Mutating a minibinder against a bacterial HAD family phosphatase

The target was a bacterial HAD family phosphatase.

Target sequence: MKGYNLKFNRGDYNSIEFYKLICEKFGFIGSFEEFKSLWANLFSLNEEISDYYMDLHKRGITIILASNTDPIHYSYILKRWKLGFLNSAFLSYEHKVIKPDLNFYSSLTKFGNLDPENCIFIDDLEENVKSAKDYGYSVIHHKENYSTIEKIERFLNAVRN

Starting binder sequence: MSKKLTKKEFAFLFAFYRTNKYGEDPKEAVKRFEEAEESDEFDELYEKNKKEVREFFNNDLLPSAVLYFPKK

Folding the sequences together gives this model.
């Protein structure tokens, strides 16, 4: 069995089932609410990219979140930050698919009624980017905010011409 | 609003990290932390691994997205 984190992100457990597994396997002592608080404590939002995506949204660009995540983290992010720039979210735990499996990209494509030739797929993990490219997306391997923003703007300018 | 981690909270996160990245037995990972707890070794273990543990857990929700550019 690979990684408990992978299984949680894929939706193999809901939040309470995951908590019970953690108590059993790791001896965690605390309530479910305390566990959720701890689990969420380590996550942050890339606020510069969030602000930039808000700008793109105002400029008419469709943005679909395409994330390996879990319900505790996603719920925390939504409570703390307003993600009004998202047209929708394609979440691994909801759709029971995970990057870099090719079925993630095919399911995402159906979900958004997308044409990969008119899209950019952005991810910070090389494996995820490689699989998106193999599936047919234009891709950006995110390393630094500035370079990612520059690459997106270059693509946007090319499409307008 | 994040709060500072207690020793027990870090021990759990450390054990979870070790299990997921290296396949370590959860109980052995916790034990290693407990053996360091009574000495200055805890502070060293914490500082040595704090960044790596946080990086493991802090898989940012963004920038992971697909952007769709409408055609004219």

All structures and effects described here were predicted by computation and judged at the binding interface, not measured.

The first mutant, P26I in the binder's second helix, was expected to bind about as well as its parent, the starting design. Proline rested against target F26, and isoleucine reached target Y4 and K25 as well. The wider contact brought no clear benefit, and proline stayed.

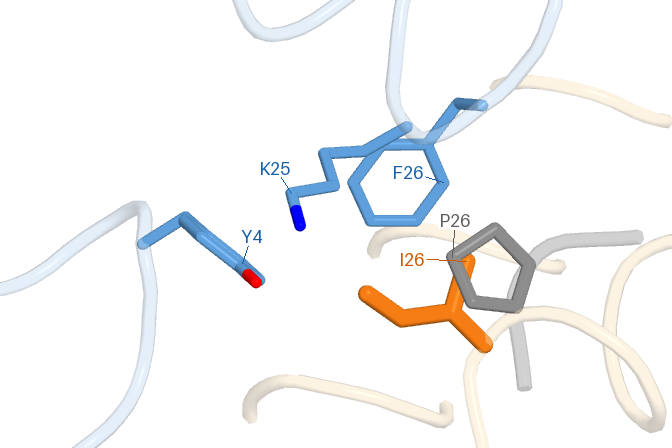
P26I beside target Y4, K25 and F26, with the old side chain in gray, the new one in orange and target residues in blue. The close-ups each come from a single predicted structure, whose polar contacts are dashed; the text counts only contacts that most of the models share.

A15F, N58S and L67Y together were expected to make a far weaker binder. In the parent, A15 touched target F26, N58 hydrogen-bonded to target S44, and L67 on the binder's strand sat among target I63, I122 and I152. The mutant could not be placed reliably on the target and was dropped. Either new aromatic ring may have been too bulky, but no single mutation could be blamed.

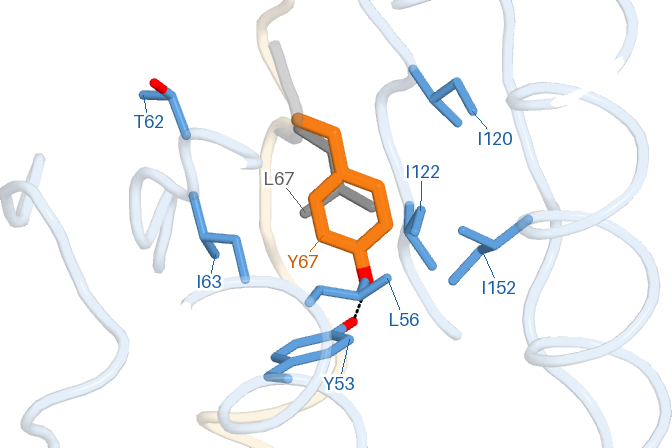
L67Y with target Y53, L56, I63, I120, I122 and I152.

Pairing the loop mutations L62S and F69V left predicted binding about the same. L62 had lain against target L45, I49, S50, Y53 and F85. Serine kept I49, touched target W81, and formed hydrogen bonds to the target's N46 backbone and, through its own backbone, to Y53. Valine kept only target I61 and V159 from the broad patch under F69. Neither mutation was retained here.

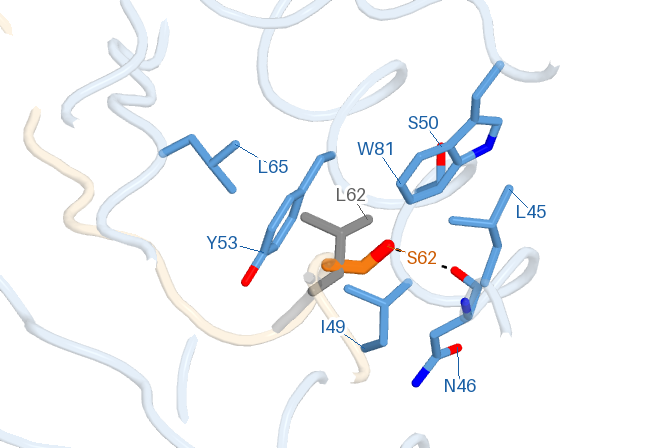
L62S with target L45, N46, I49, Y53 and W81.

Y68H, on the strand, was expected to be neither a stronger nor a weaker binder. Histidine preserved the backbone pairing with target T62 and the packing against target T62, L114, N118 and C119. Either ring apparently served, and the parent kept tyrosine.

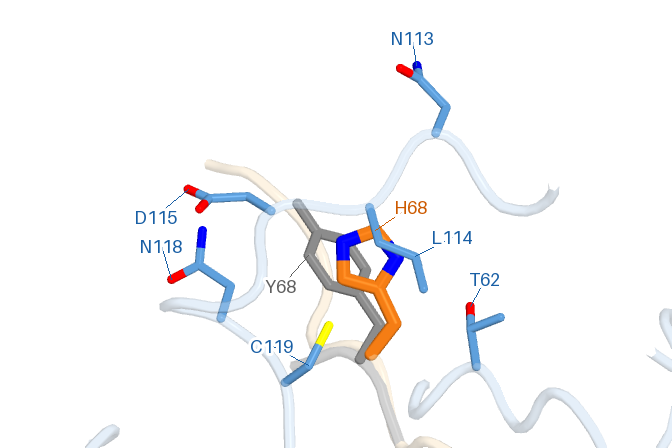
Y68H with target T62, L114, N118 and C119.

With N59S and L61I, in the loop before the strand, expected binding was again level with the parent. Position 59 only grazed the target in either form. L61 contacted target L65, T69, Y74 and I77, while isoleucine contacted target F43, L65 and Y74. This looked like an even trade of hydrophobic contacts, and the pair was set aside.

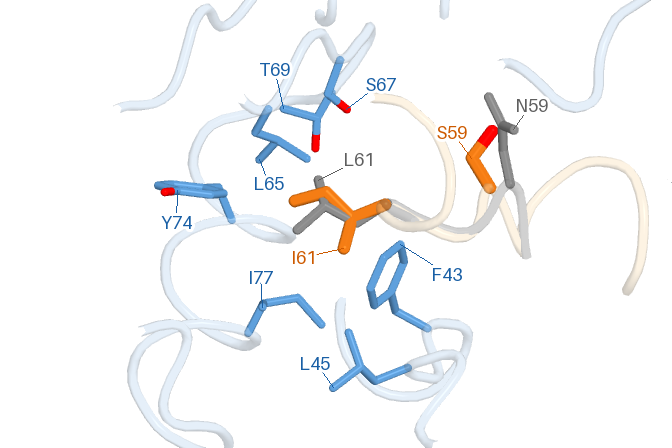
L61I and N59S with target F43, L65, T69, Y74 and I77.

The mutant carrying S2N and F57M was predicted to be a comparable binder. Near the binder's N-terminus, asparagine added a hydrogen bond to the backbone of target N41. In the third helix, methionine covered target W39 and L42 as phenylalanine had, suggesting that an aromatic ring was not essential there. The parent was unchanged.

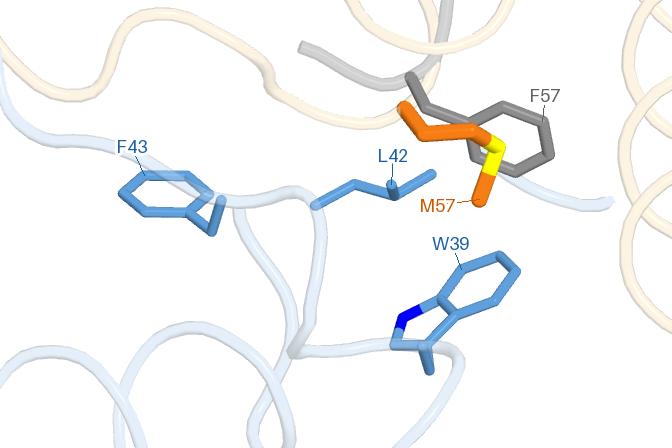
F57M with target W39, L42 and F43.

N20E combined with F69V was expected to be a stronger binder, and it became the parent. N20, in the first helix, had hydrogen-bonded to the backbone of target Y4 and N5. Glutamate extended this bonding to target G3 and packed against the same stretch. These residues lie at the start of a target helix, where exposed backbone NH groups generally suit a carboxylate. V69 touched only target V159 and lost the backbone bond to target N118, so E20 seemed the likelier contributor, although this pair did not isolate it.

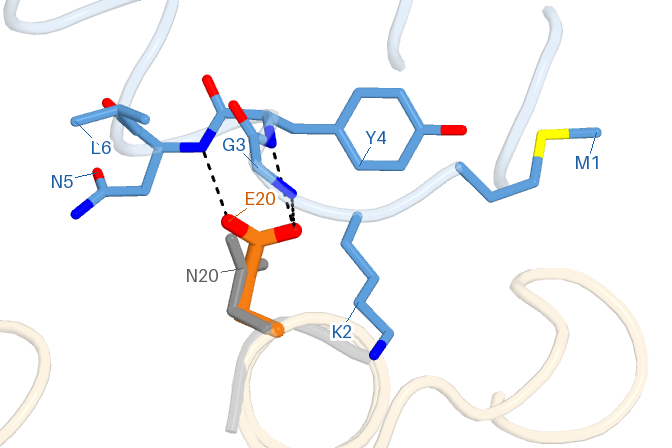
N20E with target G3, Y4 and N5.

On this new parent, E20Q was expected to give a weaker binder. Glutamine still bonded to the backbone of target G3 and Y4, but it let go of target N5 and packed only against Y4. Since the two side chains have almost the same size, the charged carboxylate probably mattered as well as the reach. Glutamate stayed.

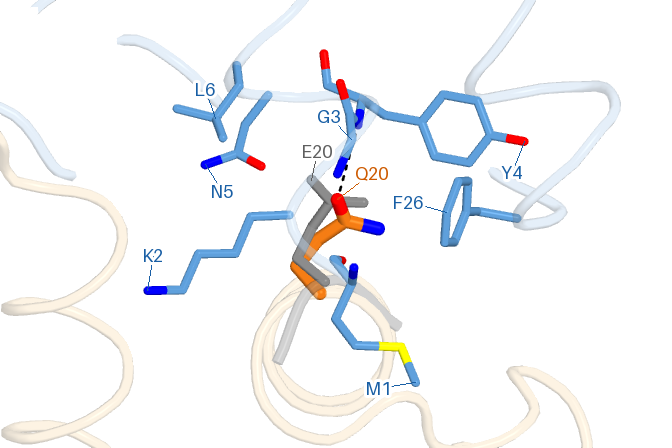
E20Q with target G3, Y4, N5 and F26.

A15P, within the first helix, was expected to be a stronger binder and was carried forward. Both residues merely brushed target F26, so direct contact did not explain the gain. Elsewhere, binder K8 formed a salt bridge with target E34, and binder K3 and E9 made new contacts with target N41, while binder F12, L13 and N58 each lost some contact. Proline usually disrupts a helix, but here it may have adjusted how the helix lay on the target.

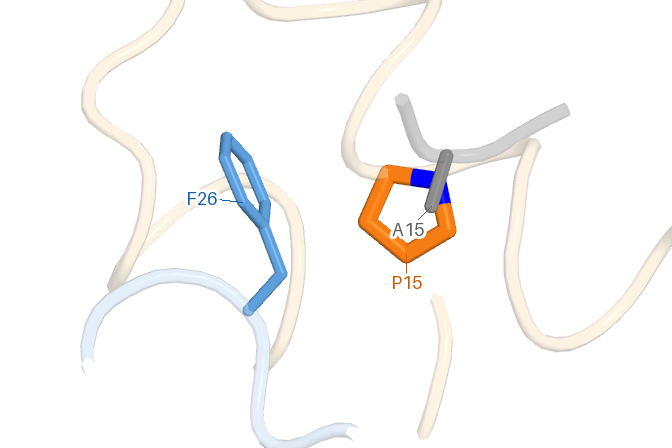
A15P with target F26.

The triple mutant K4P, E9Q and E38A was also expected to be a stronger binder, and it took over as the parent. Binder positions 4 and 38 had no lasting contact with the target before or after. E9 had hydrogen-bonded to target N41, whereas Q9 bonded to the backbone of target L38, plausibly because an amide can donate to a carbonyl. Binder K8 also gained packing against target L38, and binder N59 bonded to the backbone of target N68, though some contacts with target N41 and L42 disappeared. The credit could not be divided among the mutations.

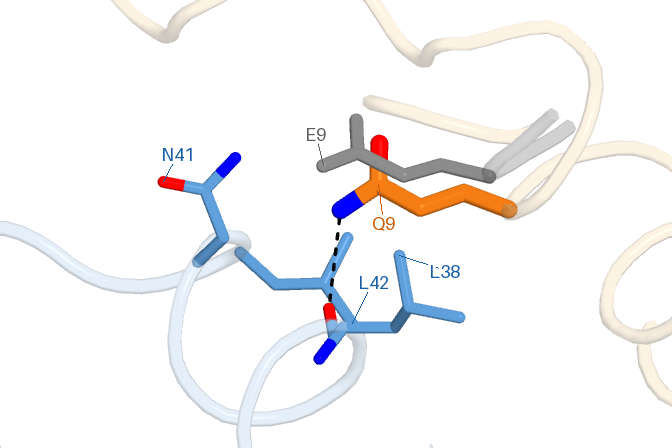
E9Q with target L38, N41 and L42.

For P63Q, just ahead of the strand, the prediction was a weaker binder. Proline lay against target I122 and H142, with its backbone bonded to target Y53. Glutamine gave up I122 and Y53 for hydrogen bonds to target H142 and the D123 backbone, and binder N59 lost its bond to target N68. The rigid proline ring may have held the loop in a shape worth more than the new polar contacts, and it was kept.

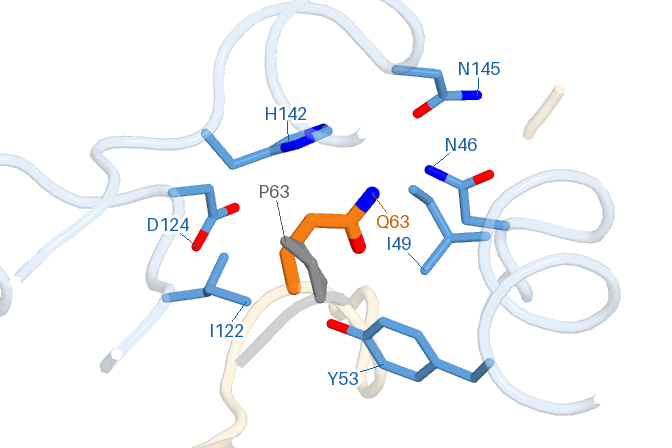
P63Q with target Y53, I122, D124 and H142.

N59D with A65I was expected to be a weaker binder and was not kept. Aspartate traded the bond to the target's N68 backbone for bonds to target L42, T69 and H73, but brought a negative charge close to target D70. Isoleucine kept alanine's contact with target Y53 and its backbone pairing with target I122, and added packing against target I63, L65 and I122. Charge repulsion or crowding beneath the strand could have outweighed these additions.

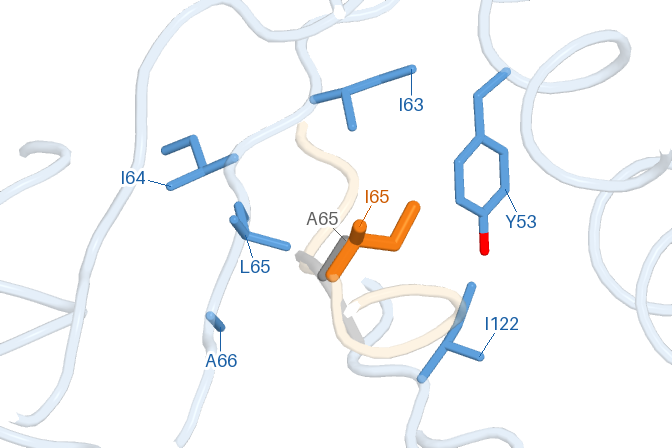
A65I with target Y53, I63, L65 and I122.

E20Y was expected to make a much weaker binder. Tyrosine touched and hydrogen-bonded to target N5, but glutamate's bonds to the backbone of target Y4 and N5 were gone. Farther along the helix, binder Q9 lost target L38 and binder F12 lost target I22. A large neutral ring apparently could not replace the carboxylate, and it was discarded.

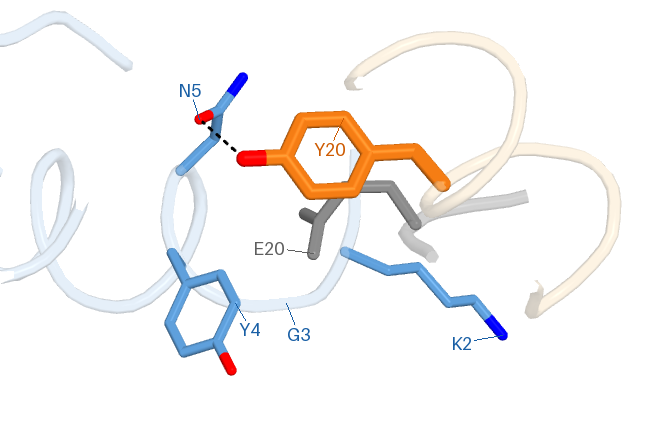
E20Y with target K2, G3, Y4 and N5.

Tried on its own, L62S was expected to be a weaker binder. Serine again bonded to the backbone of target N46 and kept target I49, while losing target L45, S50, Y53 and F85. The same mutation had been tolerated alongside F69V in the starting design, where S62 also reached target Y53 and W81. Those contacts were absent here, so the cost of losing leucine may have depended on what compensated for it. Leucine remained.

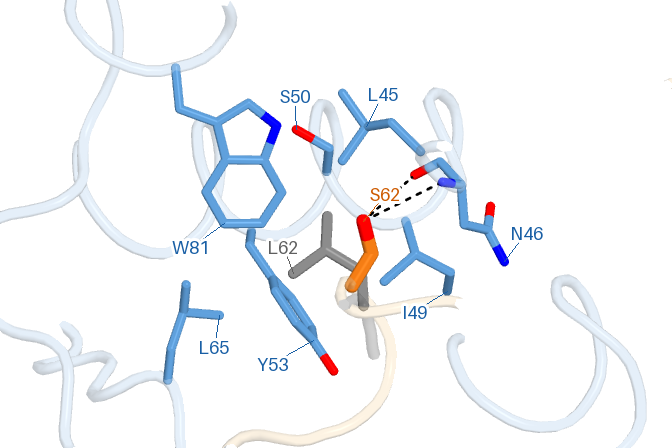
L62S with target L45, N46, I49, S50 and Y53.

With E20A, a far weaker binder was expected. Alanine only skimmed target K2, G3 and N5, and its methyl group could not accept hydrogen bonds from their backbone. The salt bridge from binder K8 to target E34 and the contacts of binder Q9 with target L38 also vanished. This suggested that E20, which was retained, helped position the whole first helix.

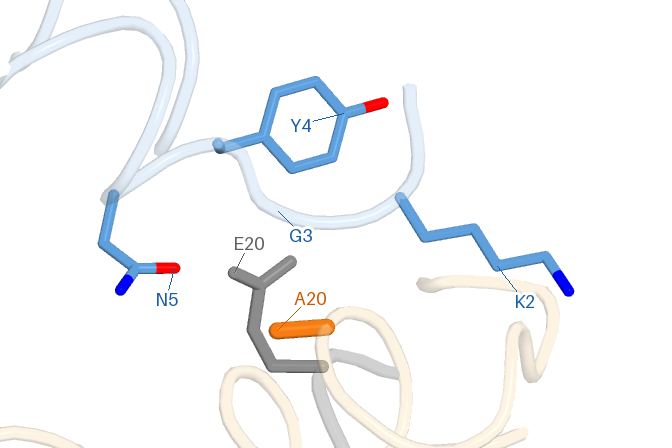
E20A with target K2, G3, Y4 and N5.

The reversion P15A was expected to be a much weaker binder. Position 15 still hardly met target F26, but binder K8 lost target E34 and L38, and binder Q9 lost its bond to the L38 backbone. New packing by binder L5, F12 and T19 evidently did not compensate. The result supported an indirect role for the proline, which stayed.

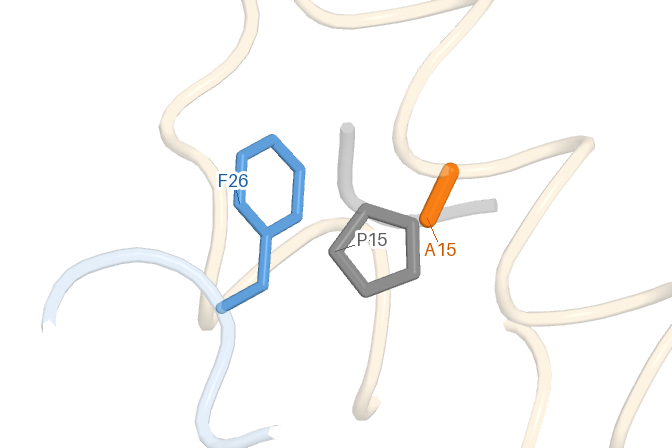
P15A with target F26.

Together, D60A and P63Q were expected to give a far weaker binder, and both were rejected. Alanine removed a negative charge near target D124 and left little contact in its place. Q63 again paired with the backbone of target D123 and lost target Y53 and I122, while binder L61 and L62 lost target T69 and I49 respectively. The pair fared worse than P63Q alone, so D60 may have supported the loop despite its apparently unfavorable neighbor.

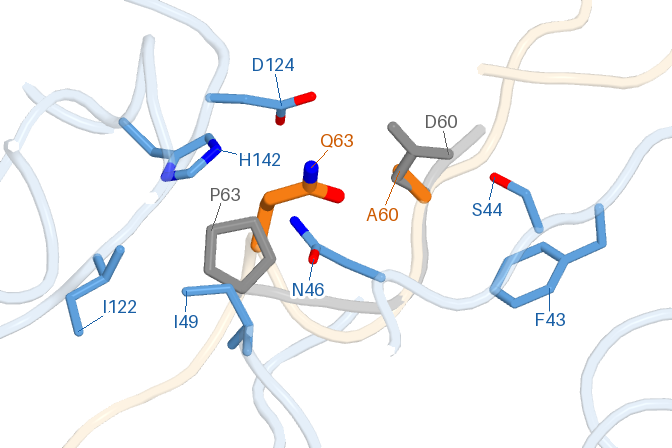
P63Q and D60A with target F43, N46, I122, D124 and H142.

T6V, in the loop leading into the first helix, was expected to be a far weaker binder. Neither residue held a steady contact with the target, yet the binder shifted. Binder K8 lost target E34 and L38, binder K7 moved onto L38, and binder Q9 and F10 met target F28. Threonine often caps the start of a helix with its hydroxyl, which valine lacks, but the interface contacts could not confirm that explanation. Threonine was kept.

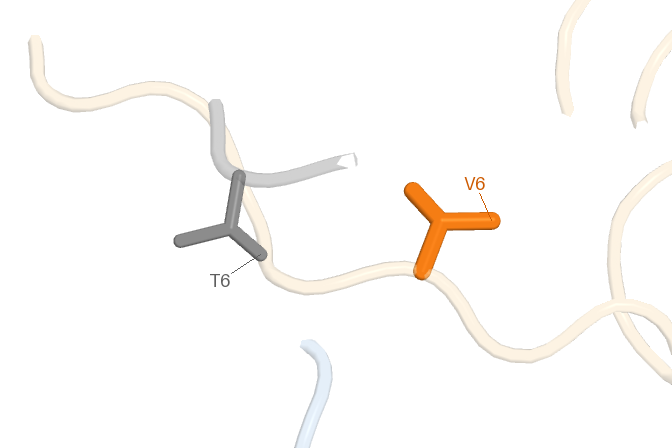
T6V with the old binder laid onto the new pose and no target residue near enough to be drawn.

The best design overall carried K4P, E9Q, A15P, N20E, E38A and F69V. It was expected to be a far stronger binder than the starting design, and its interface was predicted with confidence.

Final binder sequence: MSKPLTKKQFAFLFPFYRTEKYGEDPKEAVKRFEEAEASDEFDELYEKNKKEVREFFNNDLLPSAVLYVPKK

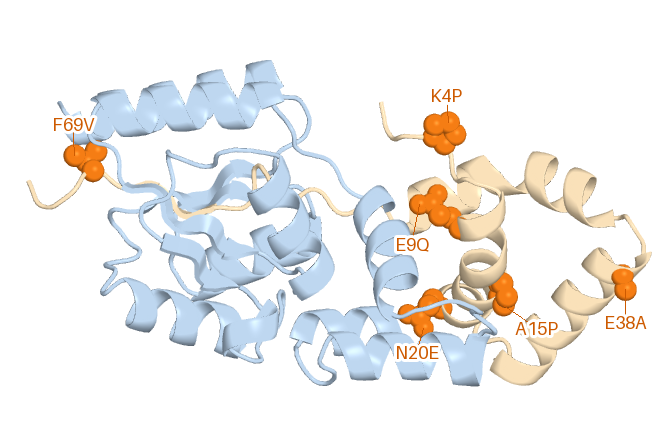
The final complex, with the target in pale blue, the binder in pale orange and the side chains that differ from the start as orange spheres.

Taken together, the predictions favored a binder that held this target with both a helix and an extended loop and strand. On the first helix, the large hydrophobic residues F12, L13 and F16 covered the surface around target I22, F26, F35, L38, W39 and L42, although they were never varied. The clearest preference was for glutamate at binder position 20, against the backbone of target Y4 and N5, where glutamine was worse and alanine and tyrosine far worse. Binder P15 and T6 were strongly favored despite little or no contact, probably because they kept binder K8 and Q9 facing target E34 and L38.

In the binder's loop, the predictions favored a hydrophobic side chain at 61, leucine at 62 near target I49 and Y53, and proline at 63. Binder residues 64 to 68 paired with target strands through their backbone, with V66 and L67 supplying aliphatic packing, while binder positions 26, 57, 68 and 69 tolerated the substitutions tried. The changes to avoid were replacing binder T6, P15, E20 or P63, exchanging L62 for serine in the improved design, and the combinations that put bulkier side chains at 65 or 67. Extra hydrogen bonds or packing did not by themselves mean stronger predicted binding.